The target is an HNH domain-containing protein from the Terrabacteria group, possibly a single domain of it.

Target sequence: MGKAKKQIGTCALCLRENVETTVHHLIPKEMGGALLETANLCIPCHKQVHALYTNEELALRLHTVPLLEDDPQIKKYLVWIKKQPSSKLLKVKKSKERKKKR

Starting nanobody, numbered sequentially along the chain: QVQLVESGGGLVQAGDSLRLSCAASGRTVIFLYMGWFRQAPGKERERVASINVGTGSADYADSVKGRFTISRDNAKRTLYLQMNTLKPEDTAVYYCAALSKRRKLYWGQGTQVTVSS

Predicted starting complex, target first:
């Protein structure tokens, strides 16, 4: 019987609370990380990490939460995501509208 | 274009030391990060150690901390892995990896390390 339940919690990367999270293997499973350390990331953060970097690059240099936080591209993304409401992020991202001041 | 070639592997006894080398040849490419990965039979490739070429900062898998040391000789374009106090669990093919400034990842062919008890 497989697991299908959503996980609701705090994202380890953006620190927004009450968000749906998924398990991110800090060293990707494809690089031997299946039994190693994980972090719970909200869906947008998890997608952004893999949109920016390949599994190999993640394993080589971005294999802890502090390393991810210190990355210039992820830092720039984090400034933006931390200002987004937890429950409405996906809809705001999809619209690509100019944001009022926040 | 750019080739990474590992050497220094072999058969040793538990407790022994080995030093692996990874030489970069061909077109000169600026590397940002380099590292060592290993793959034992039937297992996924795993990170052993990595180094930020610009700062010299190194990071290690918990299983090798205190026993392995990654280093680089920029003049020779060579990456090293000093492996001390080897254990049978260190038996694997060891691969050198390098990430270029253009974000291309290069891999070597691998060198076998076998540690008998």
């Amino acid at each position: 019987m497989g697991k299908a339940k959503k996980q609701i919690g705090t994202c380890a990367l953006c620190l927004r609370e009450n968000v749906e999270t998924t398990v991110h293997h800090l060293i990707p499973k494809e690089m031997g990380g299946a039994l190693l350390e994980t972090a719970n990331l909200c869906i947008p953060c998890h997608k952004q990490v893999h949109a920016l970097y390949t599994n190999e690059e993640l394993a080589l240099r971005l294999h802890t939460v502090p390393l991810l936080e210190d990355d210039p591209q992820i830092k720039k993304y984090l400034v933006w995501i931390k200002k987004q409401p937890s429950s409405k992020l996906l809809k705001v991202k999809k619209s690509k509208e100019r944001k009022k001041k926040r | 274009q750019v080739q990474l070639v590992e050497s220094g592997g072999g058969l040793v006894q538990a407790g022994d030391s080995l030093r692996l080398s990874c030489a970069a040849s061909g077109r000169t490419v600026i590397f940002l990060y380099m590292g060592w990965f290993r793959q034992a039979p039937g297992k996924e490739r795993e990170r052993v150690a990595s180094i930020n070429v610009g700062t010299g900062s190194a990071d290690y898998a918990d299983s090798v901390k205190g026993r392995f040391t990654i280093s680089r000789d920029n003049a020779k374009r060579t990456l090293y892995l000093q492996m001390n106090t080897l254990k049978p669990e260190d038996t694997a093919v060891y691969y050198c990896a390098a990430l270029s400034k253009r974000r291309k990842l290069y891999w070597g062919q691998g060198t076998q390390v076998t540690v008998s008890s």

All structures and effects described here come from computational prediction and may not reflect real binding.

The first step combines Y33D/G35L in the nanobody's CDR1 with L99K in CDR3, and predicted binding is reduced. Neither version can be placed reliably on the target, so contacts cannot explain the difference. The starting design remains the baseline.

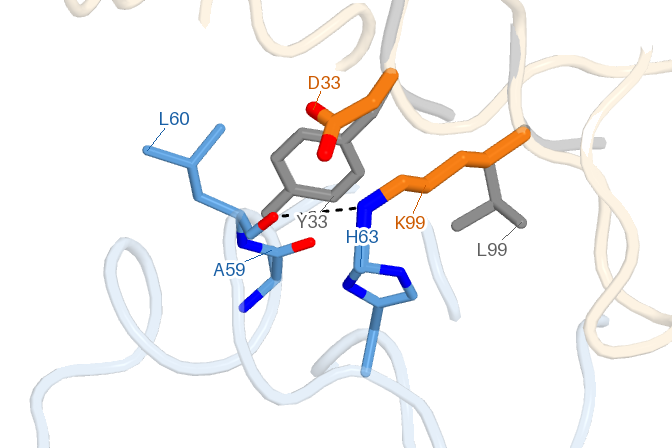
L99K and Y33D near target A59, L60 and H63, with the old binder laid onto the new pose; in the close-ups, old side chains are gray, new ones orange and target residues blue. The close-ups each come from a single predicted structure, whose polar contacts are dashed; a bond that most other predictions lack is treated as absent in the text.

With D59T in CDR2, the modelled interaction gets much stronger. A defined binding pose emerges, in which T59 lies against target H63 and forms a hydrogen bond to it. Threonine offers a hydroxyl and a methyl group on a short, uncharged side chain, which probably suits a ring that accepts both polar and nonpolar contact. This design becomes the baseline.

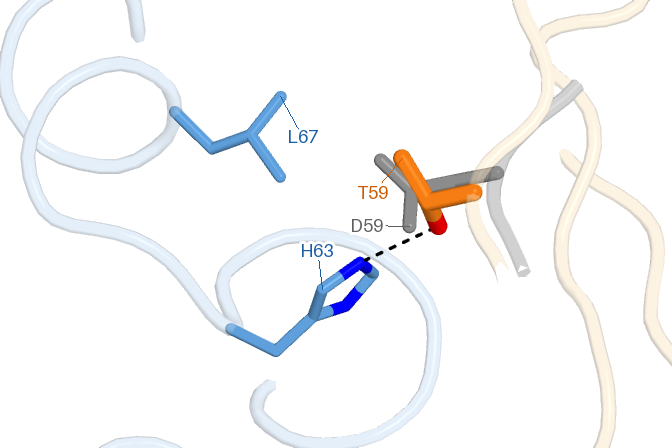
D59T beside target H63 and L67.

L105Y, in CDR3, has a strongly negative predicted effect. The baseline's leucine rests against target E56, whereas the tyrosine variant has no dependable pose. Its bulk or its hydroxyl could be responsible, but this step cannot separate the two.

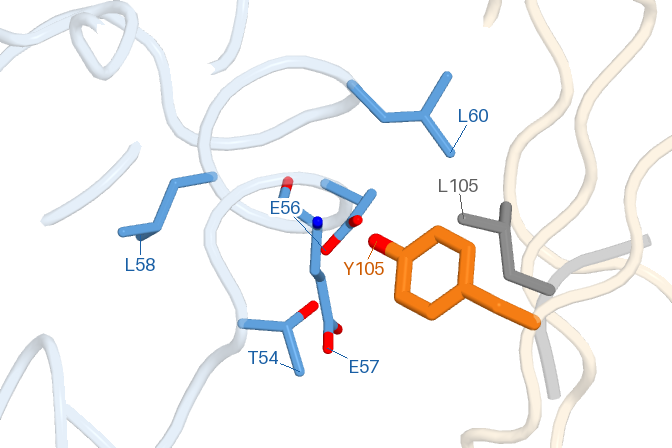
L105Y with target T54, E56, E57, L58 and L60.

Y33S greatly reduces predicted binding. The binder's tyrosine covers target L60 and R61, and with serine the pose becomes uncertain. With the rest of CDR1 as it stands, the broad ring appears to supply contact that a small side chain cannot replace.

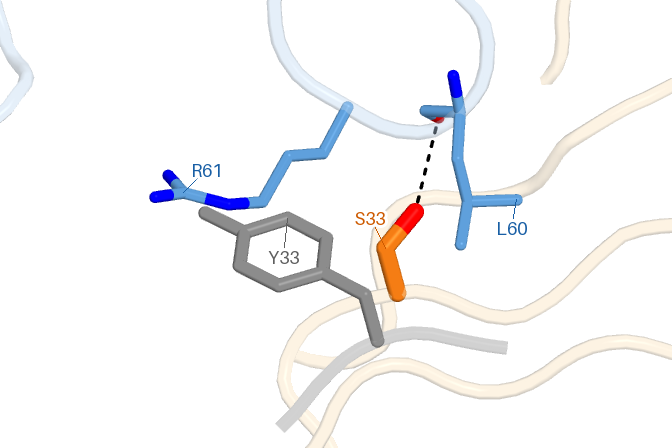
Y33S next to target L60 and R61.

After L105K, the modelled interaction is much weaker. A lysine near target E56 might seem a natural charge partner, yet the complex loses its defined arrangement. The leucine's value probably lies in nonpolar contact with the carbon portion of that glutamate. The baseline still carries only D59T.

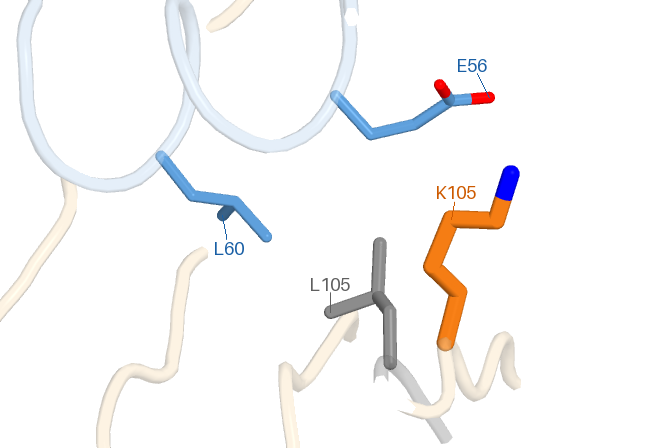
L105K near target E56 and L60.

L105F improves predicted binding and joins the baseline. Phenylalanine keeps the contact with target E56 and also reaches L60. Elsewhere, binder W107 meets target M31, while binder R47 gives up a hydrogen bond to the backbone of target A59. Since phenylalanine succeeds at this position, tyrosine's difficulty was probably its hydroxyl rather than its ring.

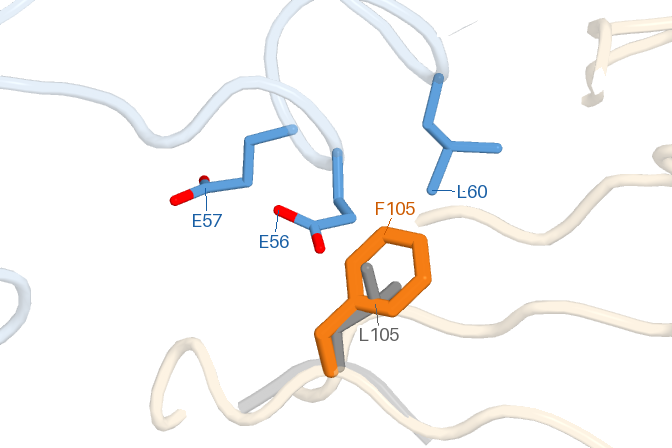
L105F with target E56, E57 and L60, the old binder laid onto the new pose.

The predicted effect of L99S is negative. Serine replaces leucine's nonpolar contact with target E57 by a hydrogen bond, but the salt bridge from binder R103 to the same glutamate disappears. The new bond seems a poor exchange for the packing and the ion pair, and L99 stays.

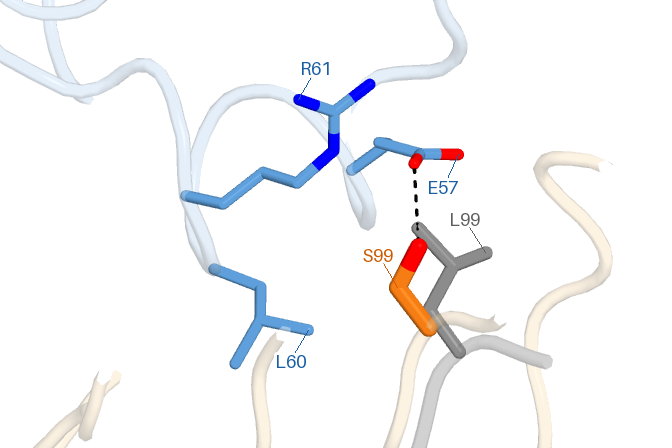
L99S among target E57, L60 and R61.

Y33S/L99V/R103E makes the modelled interaction much weaker. S33 still meets target L60 and R61, and V99 touches E57 and L60. The clearest change is at binder position 103, where arginine had bonded to the backbone of target L52, leaned on Y53 and paired with E57. Glutamate escapes an unfavorable proximity to target R61 and bonds to Q73, but places a negative charge beside E57. That reversal plausibly hurts, although Y33S was already costly alone.

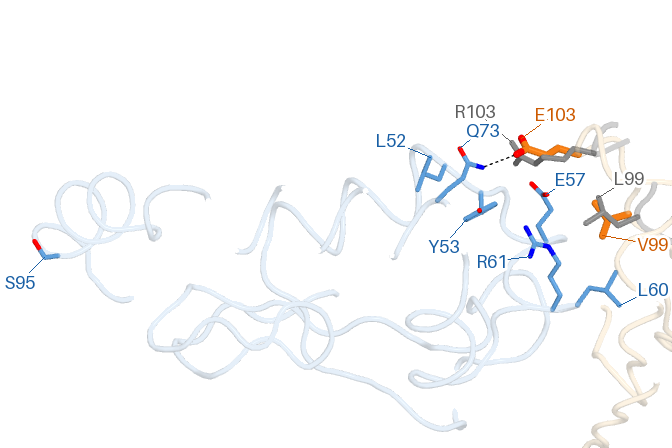
R103E and L99V with target L52, Y53, E57, R61 and neighboring residues.

For L32D/Y33S/M34G, three consecutive edits in CDR1, the predicted effect is positive, and all three enter the baseline. D32 grazes target R61, where leucine had no consistent partner. S33 retains contact with L60 but not R61, and G34 only brushes L60, as methionine did. Farther away, binder W107 gains a hydrogen bond to target E56. Because Y33S was harmful alone, its effect evidently depends on context. The loop may settle differently as a whole, and no single edit can take the credit.

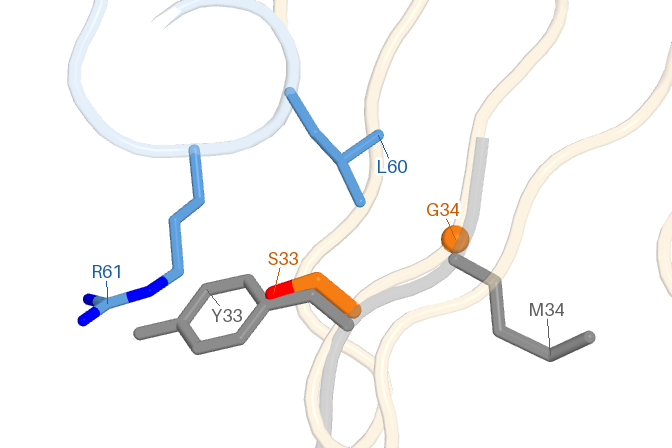
Y33S and M34G beside target L60 and R61.

Predicted binding drops sharply with T59N. Asparagine touches target H63 but lacks threonine's hydrogen bond to it. Binder R47 bonds to the histidine instead, and the bond from binder W107 to target E56 is lost. A polar group alone seems insufficient here, and the placement of threonine's hydroxyl probably matters.

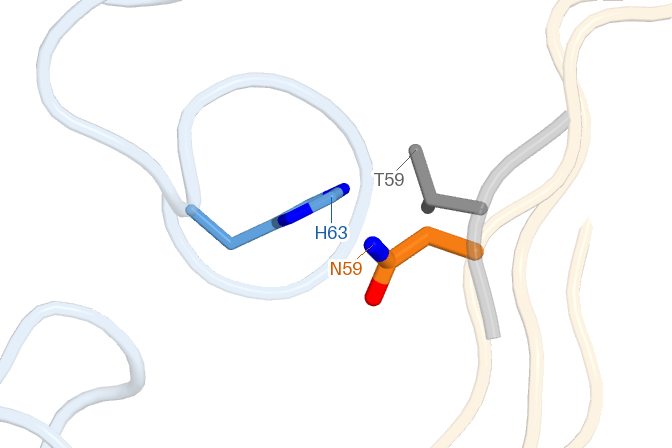
T59N next to target H63.

G35E leaves the modelled interaction far weaker. The binder's glycine sits at the edge of contact with target L60, and with glutamate no reliable pose is found. A long, charged side chain may be hard to accommodate so close to that leucine.

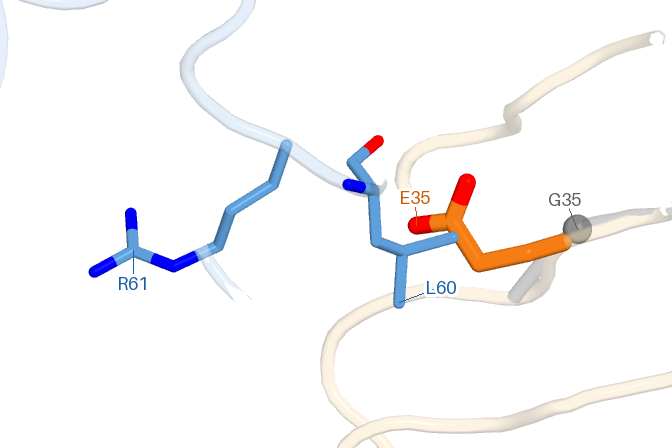
G35E near target L60 and R61, the variant laid onto the earlier design's pose.

S33R/S50A/T59A has a large negative predicted effect. R33 reaches target R61 as well as L60, but the two alanines in CDR2 remove hydroxyls that bonded to the backbone of target L60 and to H63. Binder W107 also loses its bond to target E56. New hydrogen bonds from framework residues R45 and R47 apparently fail to compensate, though the loss cannot be divided among the edits.

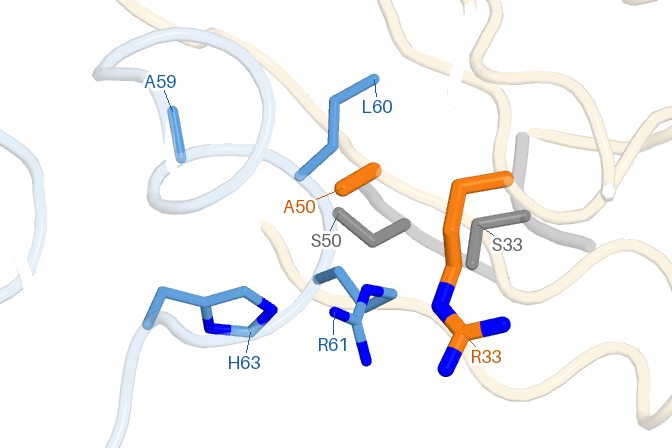
S33R and S50A with target A59, L60, R61 and H63.

With S33T/T59S/R103W, predicted binding is greatly reduced, and the pose becomes uncertain. In the baseline, binder R103 forms salt bridges with target E57 and E97, bonds to S95 and the L52 backbone, and lies against Y53. Tryptophan cannot supply those ion pairs, making it a likely cause, although the two subtler edits may contribute.

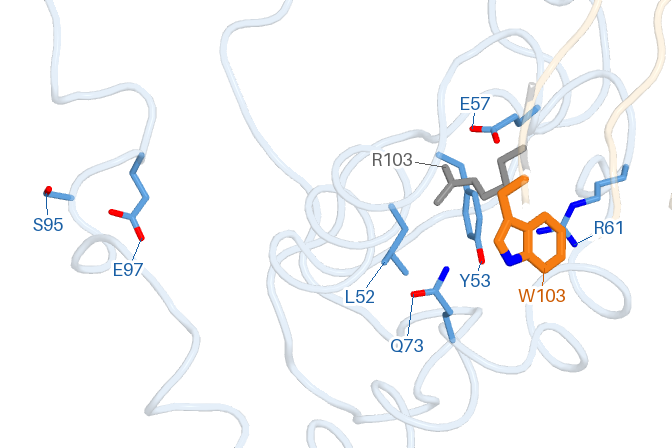
R103W surrounded by target L52, Y53, E57, S95, E97 and nearby residues.

The modelled interaction also gets much weaker with G35A/L99M/F105V, which yields no trustworthy pose. All three new side chains are nonpolar, but they change the shapes that face target E56, E57 and L60. Valine's shorter reach compared with phenylalanine is one possible reason. Hydrophobicity alone seems not to be enough.

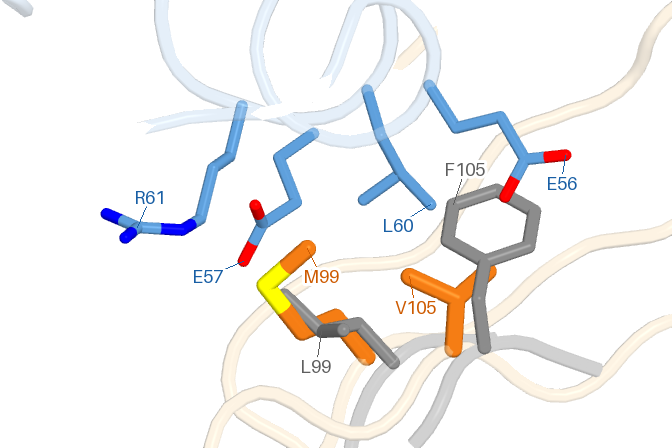
L99M and F105V with target E56, E57, L60 and R61.

R102A, in CDR3, leaves predicted binding essentially unchanged. The binder's arginine only skims a target arginine, also numbered R102, and alanine has no lasting partner. Small contact gains at binder S33 and T59 bring no clear benefit. The position appears peripheral, and the baseline keeps its arginine.

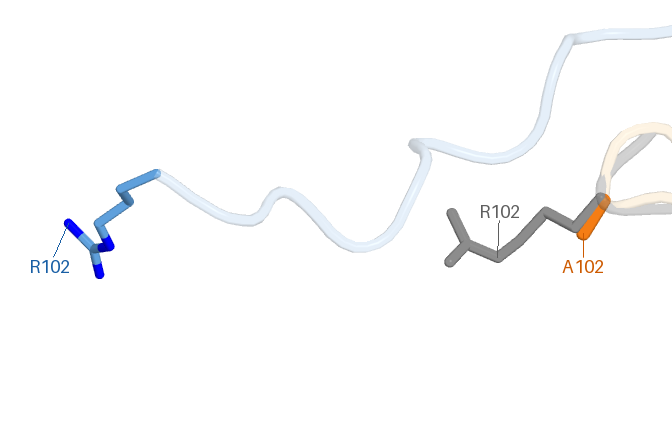
Binder edit R102A near the target's own R102.

S33Y/T59D/F105S strongly reduces predicted binding. Y33 again spans target L60 and R61, but D59 touches H63 without a hydrogen bond, and S105 meets E56 without reaching L60. Binder R45 and R47 gain bonds to the target backbone. The result is consistent with the earlier value of T59 and F105, although neither is isolated here.

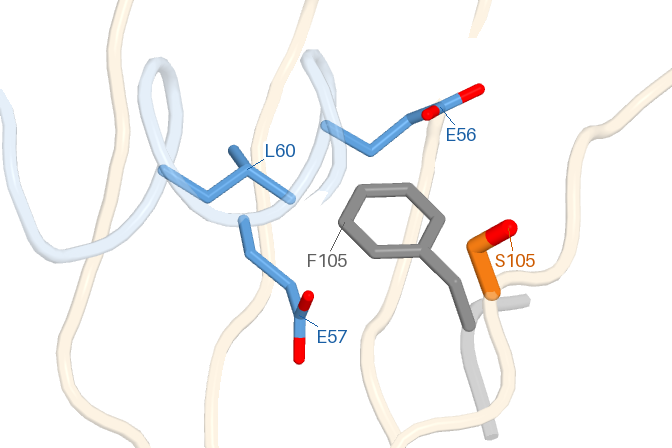
F105S beside target E56, E57 and L60.

The best design overall carries L32D/Y33S/M34G/D59T/L105F. It has a confidently modelled interface and much better predicted binding than the start.

Final sequence: QVQLVESGGGLVQAGDSLRLSCAASGRTVIFDSGGWFRQAPGKERERVASINVGTGSATYADSVKGRFTISRDNAKRTLYLQMNTLKPEDTAVYYCAALSKRRKFYWGQGTQVTVSS

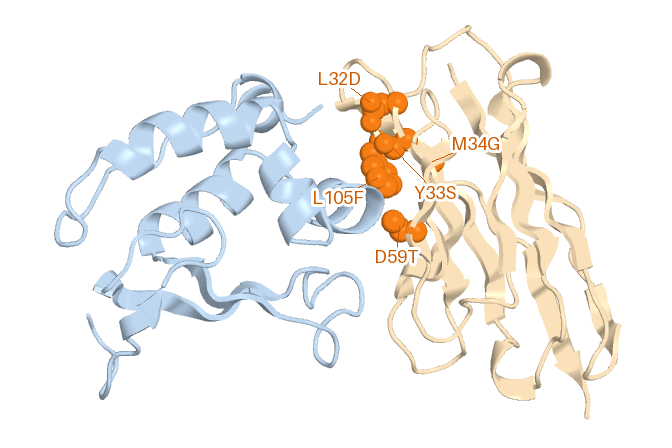
The whole final complex, with the target in pale blue, the binder in pale orange and side chains that differ from the start as orange spheres.

The predictions favor a binder that covers the target's helical E56, E57 and L60 with well-fitted nonpolar side chains, chiefly F105 and L99. Around them, they favor precisely placed polar groups: threonine at binder position 59 for target H63, and probably serine at 50 for the L60 backbone and arginine at 103 for E57 and E97. The framework also contributes, with F37 against target M31, A59 and L60, R47 against I27 and H63, and W107 against M31 and E56, though none of these was varied.

In CDR1, the predictions favor D32, S33 and G34 as a set, with glycine retained at 35, while binder position 102 tolerates alanine. They argue against tyrosine or lysine at 105, serine at 99, aspartate or asparagine at 59, glutamate at 35, and shrinking Y33 on its own. Replacing R103 also looks risky, although it was only tried alongside other edits.